# Substitutions in a nanobody against a Fundidesulfovibrio acyl carrier protein

The target was an acyl carrier protein from Fundidesulfovibrio, one of a family of small proteins that shuttle growing acyl chains between enzymes.

Target sequence: MSQKNMDDLTAFIGQTLRSGTLGPDAGMGRTRGWDSLAHVNLILALETWAGVPVPPELMGELTTVEALASWLRAQGVLAQ

The site was a largely helical surface with hydrophobic side chains and several acidic ones. The binder was a 118-residue nanobody (VHH), numbered here sequentially rather than by an antibody scheme.

Starting nanobody: QVQLVETGGGLVQPGGSLKLSCAASGSNFRIIFSGWYRQAPGKQRELVATMFGEIPGISEDSVKGRFTISRDNAKNTVYLQMNSLKPEDTAVYYCNALILGGGRSLYWGQGTQVTVSS

Predicted structure:
């Protein structure tokens, strides 16, 4: 099916975290409701949403919207 | 079915140490995220420390320098080393873990009591 875009990603993250609109610096420990536990739950939901597993060693590194976007682009999930 | 069991809680004097263990039952499982949390009477559960994969653990500021999360993959066990304990550390301590081989599900233990008092 069609690739996802940044609007799709930010909407997904906001819905999953129940955080509302995400700021430009959105990330774990920066965004209301985005603590370590919320982050694990977000990654698990993201794997379903994106259709690809997140390598365990990256879960503690993909902690911002931009990091997730860059990784998803590399996976071919997010449009360039 | 994976179960997490916390052990190592108890009564300890101020300034003392305890080492909590969180063991995952079963075989062929790998812990890929783990965390320690605590809940004092009348308070909300709060994060104490977390560890993602093989990345060194991160402790919350209120316990930084005193509490260290670690794990032993061969034993499927996560630890919380607690040093310089204070009465305000009194709480039920819970672990959780994300376990590969267990359906990528987040599991919670039932908790172990830590009481710091003279």

In the starting model, the binder's Phe52 in CDR2 had the widest reach, touching target Met28, His39, Val40, Met59 and Gly60. Binder Ile32 and Phe33 in CDR1 met target Pro56 and Val40, respectively. CDR3 contributed Leu98 and Arg104, and framework Trp108 lay against target Leu37.

All structures and binding changes were predicted computationally, and none was measured in the lab. Each mutant was compared with the template, the best design at that point. Substitutions always refer to the binder.

## Arg30→Tyr/Thr50→Leu

Arg30→Tyr/Thr50→Leu came out behind in the prediction. In the template, Arg30 in CDR1 grazed target Pro56, and Thr50 in CDR2 rested on target Ser36. The mutant could not be placed reliably, and the effects of the two substitutions could not be separated.

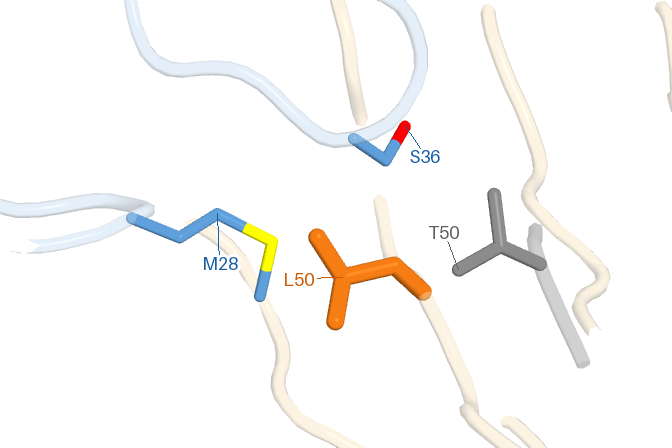
Thr50→Leu near target Met28 and Ser36, with the old side chain gray, the new one orange and target residues blue. Here and below, any dashes link polar atoms that lie close in one sampled model; the text follows the consensus of the predictions, so the two can differ.

## Phe52→Tyr

Phe52→Tyr lowered computed binding. The original ring sat among target Met28, His39, Val40, Met59 and Gly60. An added hydroxyl may be hard to accommodate in these mostly nonpolar surroundings, though the mutant's model was too uncertain to show it.

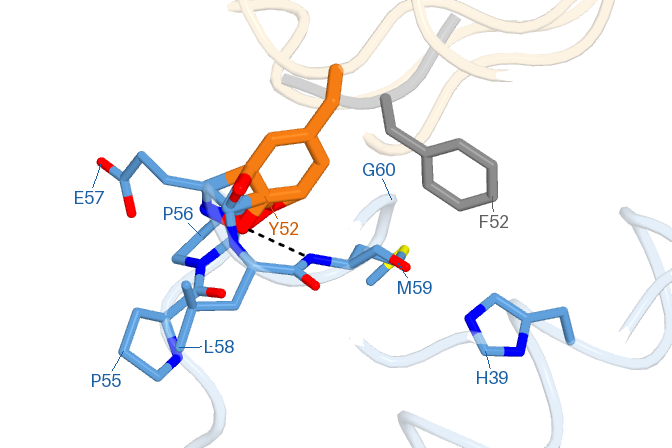
Phe52→Tyr with target His39 and the stretch from Pro55 to Gly60.

## Phe33→Trp/Leu106→Tyr

The Phe33→Trp/Leu106→Tyr mutant was expected to be a weaker binder. Phe33 had leaned on target Val40, while Leu106 in CDR3 only brushed target Leu37, Val40 and Asn41. Both side chains grew, so either could have caused crowding, but no dependable pose emerged.

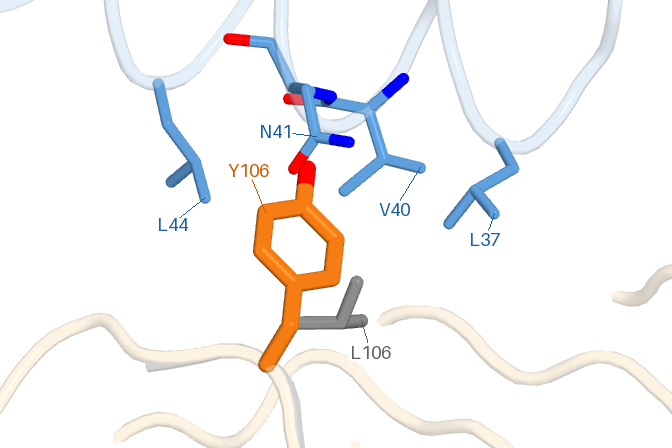
Leu106→Tyr laid onto the template's pose, beside target Leu37, Val40, Asn41 and Leu44.

## Leu98→Phe/Arg104→Pro

Computed binding went down with Leu98→Phe/Arg104→Pro. Leu98 had contacted target Leu44 and Met59, while Arg104 formed a salt bridge with target Glu47 and a hydrogen bond to the backbone of target Val54. A proline side chain can make neither bond, but with the new contacts unresolved, the bulkier residue at 98 was also a suspect.

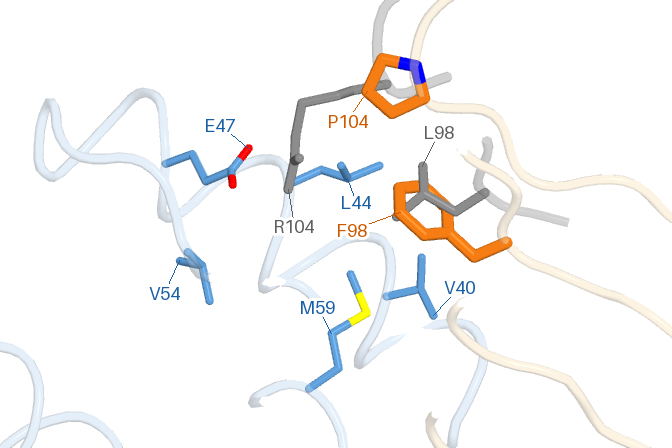
Leu98→Phe/Arg104→Pro with target Val40, Leu44, Glu47, Val54 and Met59.

## Thr50→Leu

On its own, Thr50→Leu also fell behind in the prediction. The mutant's placement was uncertain, but a small polar threonine plausibly suited target Ser36 better than a larger hydrocarbon did.

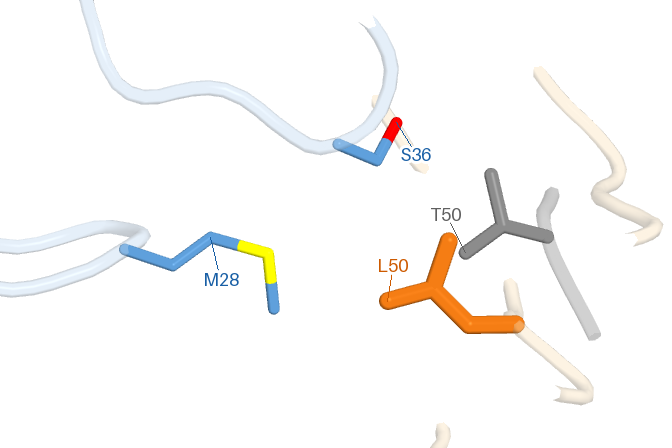
Thr50→Leu beside target Met28 and Ser36.

## Ile55→Met

Ile55→Met left computed binding essentially unchanged, and the starting design remained the template. Methionine at this CDR2 position touched target Gly60 just as isoleucine had. A new contact between binder Tyr37 and target Leu37 brought no evident benefit.

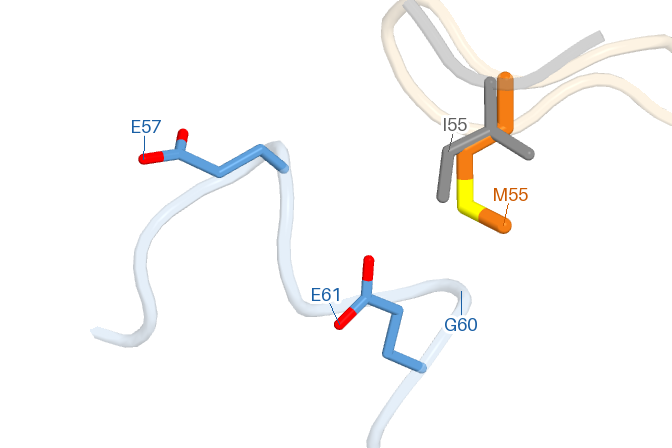
Ile55→Met near target Glu57, Gly60 and Glu61.

## Phe33→Asn/Leu106→Ile

Weaker binding was predicted for Phe33→Asn/Leu106→Ile. Asparagine would be a small, polar substitute for the ring against target Val40, whereas Leu106 had made only glancing contacts. That suggested position 33 as the cause, but a double mutant with no trustworthy pose could not establish it.

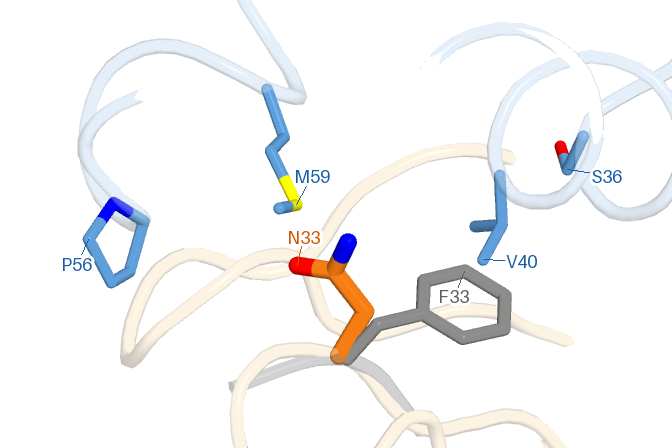
Phe33→Asn laid onto the template's pose, with target Ser36, Val40, Pro56 and Met59.

## Ile55→Gly

Ile55→Gly came out ahead in the prediction and became the template. The contact with target Gly60 disappeared, and glycine made no lasting contact of its own. Elsewhere, binder Ile32 gained target Met59, and framework Tyr37 and Leu47 reached target Leu37 and Asp35, respectively. Removing the side chain, or freeing the CDR2 backbone, may have let the nanobody settle more closely.

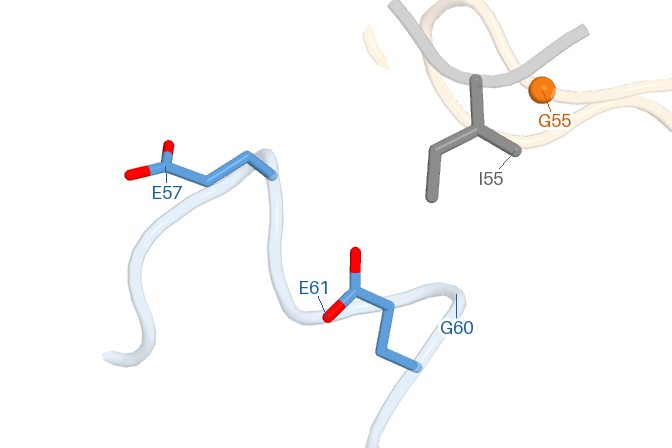
Ile55→Gly near target Glu57, Gly60 and Glu61.

## Phe52→Leu

Against the new template, Phe52→Leu reduced computed binding. Phe52 had by now added target Ser36 to its partners. Leucine keeps the hydrophobic character but probably could not span so broad a patch, and the mutant found no convincing pose.

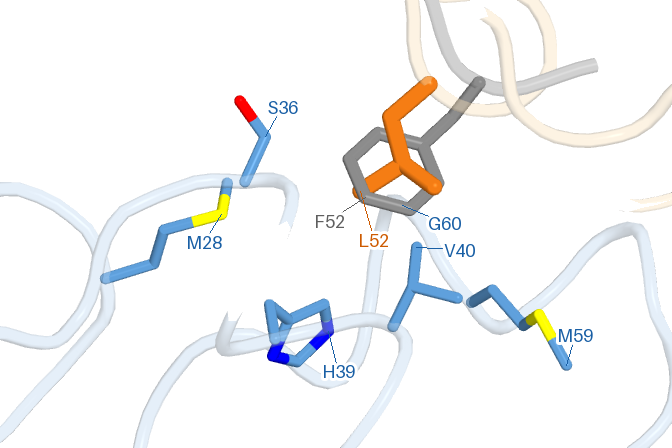
Phe52→Leu among target Met28, Ser36, His39, Val40, Met59 and Gly60.

## Thr50→Arg

Thr50→Arg was expected to give a weaker binder. In this template, Thr50 both touched target Ser36 and hydrogen-bonded to it. Arginine's contacts could not be assigned, but its long, charged side chain was probably a poor match for that short-range pairing.

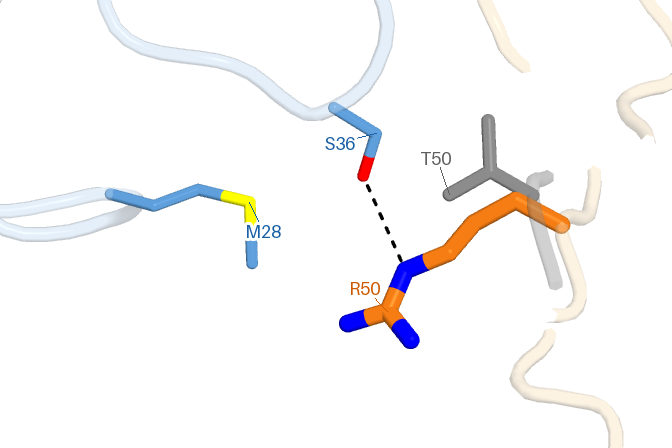
Thr50→Arg beside target Met28 and Ser36.

## Leu98→Phe

Leu98→Phe alone trailed the template in the prediction. Leucine had fitted against target Leu44 and Met59, where a rigid, larger ring may not have had room. No reliable model of the mutant complex was available to confirm this.

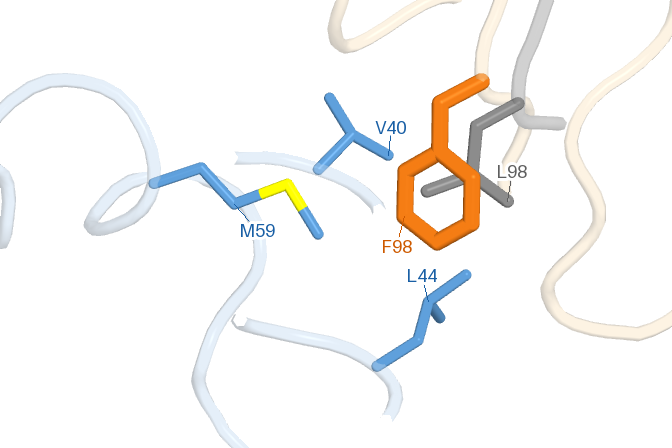
Leu98→Phe with target Val40, Leu44 and Met59.

## Phe33→Leu

Computed binding dropped sharply with Phe33→Leu. The ring had covered target Ser36 and Val40, and without it the nanobody had no well-defined position. Hydrophobicity alone seemed insufficient here, which pointed to the size and flat shape of phenylalanine.

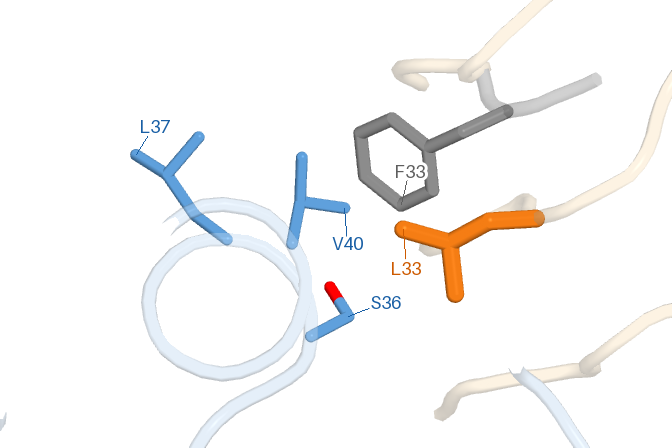
Phe33→Leu with target Ser36, Leu37 and Val40.

## Thr50→Ile/Leu100→Ile

Thr50→Ile/Leu100→Ile came out far behind in the prediction. Isoleucine branches like threonine but lacks the hydroxyl for a hydrogen bond to target Ser36, while Leu100 in CDR3 had only skimmed target Pro56. Losing that bond would fit the earlier results at position 50, but the pose was unresolved and a cost at position 100 remained possible.

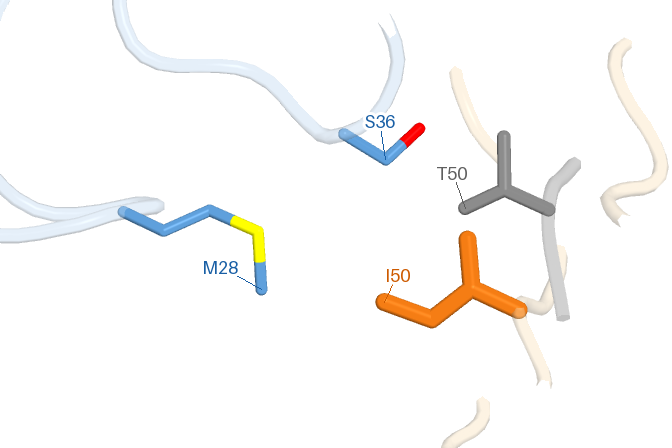
Thr50→Ile beside target Met28 and Ser36.

## Gly57→Glu

Computed binding went up with Gly57→Glu, which joined Gly55 in the template. Neither glycine nor glutamate at this CDR2 position held a consistent contact with the target. Binder Leu106 came to rest on target Val40, but the contacts did not clearly explain the gain.

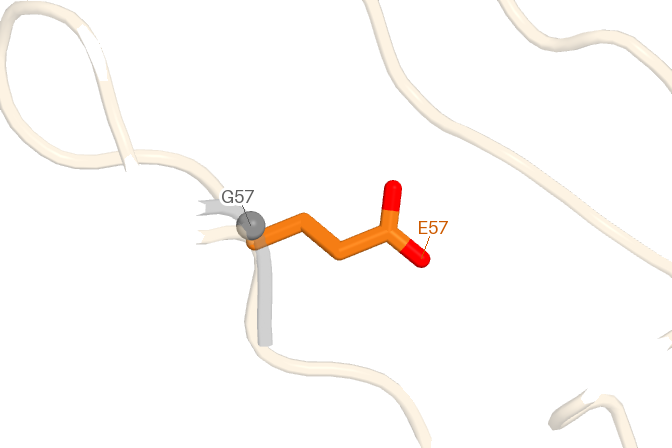
Gly57→Glu in the binder, with no target residue close enough to be drawn.

## Leu100→Tyr/Arg104→Tyr

The Leu100→Tyr/Arg104→Tyr mutant was expected to be a stronger binder, and both substitutions were carried forward. Tyr100 lay against target Pro56, which leucine had scarcely reached. Tyr104 gave up the salt bridge to target Glu47 but still touched that residue and still hydrogen-bonded to the backbone of target Val54. It also added a hydrogen bond to the backbone of target Pro55 and contacts with target Leu44, Pro56 and Met59.

Nearby, binder Phe33 gained target Leu37, binder Leu98 traded target Leu44 for Val40, and binder Leu106 lost target Val40. Aromatic rings often pair well with proline, and tyrosine's hydroxyl can engage exposed backbone. That chemistry may explain the gain, although neither substitution was tested alone.

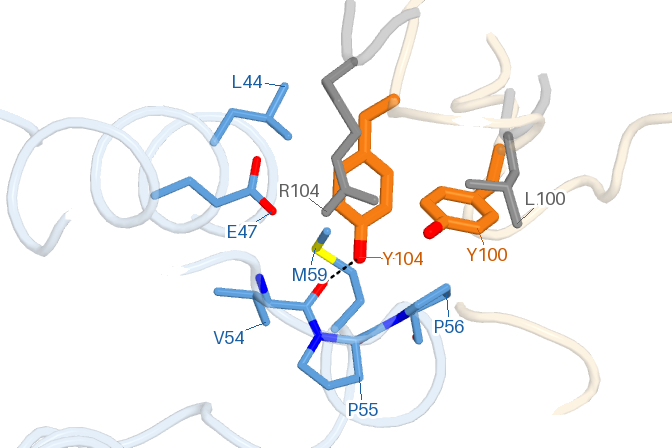
Leu100→Tyr/Arg104→Tyr with target Leu44, Glu47, Val54, Pro55, Pro56 and Met59.

## Phe33→Pro

Phe33→Pro caused a large fall in computed binding. The template's ring spanned target Ser36, Leu37 and Val40, whereas the mutant could not be positioned with confidence. Proline probably left much of that surface uncovered and may also have distorted CDR1.

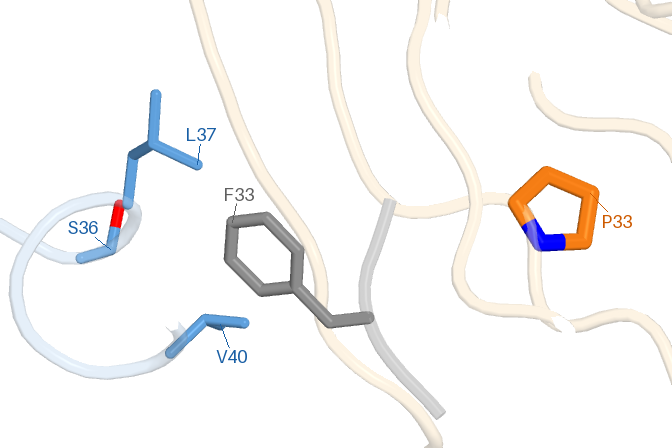
Phe33→Pro laid onto the template's pose, with target Ser36, Leu37 and Val40.

## Phe52→Leu on the updated template

Repeated on this template, Phe52→Leu landed far behind in the prediction. Leucine kept target Met28, Met59 and Gly60 but lost Ser36, His39 and Val40, and binder Leu98 lost target Met59. This supported the inference that the full ring was needed to bridge both sides of the patch.

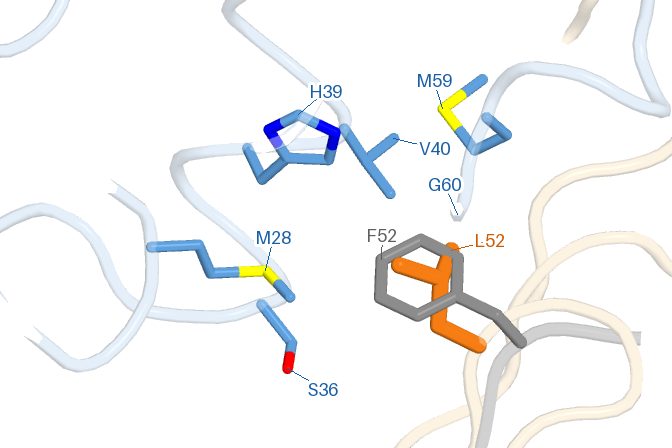
Phe52→Leu with target Met28, Ser36, His39, Val40, Met59 and Gly60.

## The final design

The best design carried Ile55→Gly/Gly57→Glu/Leu100→Tyr/Arg104→Tyr. It came out far ahead of the starting nanobody in the prediction, with a confidently modelled interface.

Final nanobody: QVQLVETGGGLVQPGGSLKLSCAASGSNFRIIFSGWYRQAPGKQRELVATMFGEGPEISEDSVKGRFTISRDNAKNTVYLQMNSLKPEDTAVYYCNALIYGGGYSLYWGQGTQVTVSS

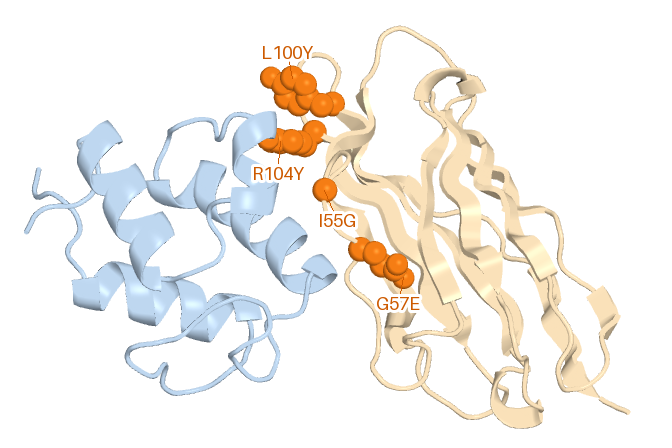
The final complex, with the target pale blue, the binder pale orange and side chains that differ from the start as orange spheres.

## What this target wants from a binder

The predictions favored an interface built on aromatic side chains. Binder Phe33 covered target Ser36, Leu37 and Val40, and binder Phe52 bridged from that helix to target Met59 and Gly60. In CDR3, tyrosines at 100 and 104 were favored as a pair around target Pro56, with Tyr104 hydrogen-bonding to the target's backbone, even at the cost of a salt bridge.

Around this core, the predictions preferred a small, hydrogen-bonding threonine at binder position 50, leucine over phenylalanine at 98, glycine at 55 and, for unclear reasons, glutamate at 57. Binder Ile32, Tyr37, Leu47 and Trp108 supplied further contacts but were never varied. Binder Arg30, which ended in a salt bridge with target Glu57, was never varied alone.

The substitutions to avoid, as judged by computed binding, were leucine or proline at 33, leucine or tyrosine at 52, larger side chains at 50 and phenylalanine at 98. Even conservative exchanges were disfavored at these positions, suggesting that shape mattered as well as hydrophobicity.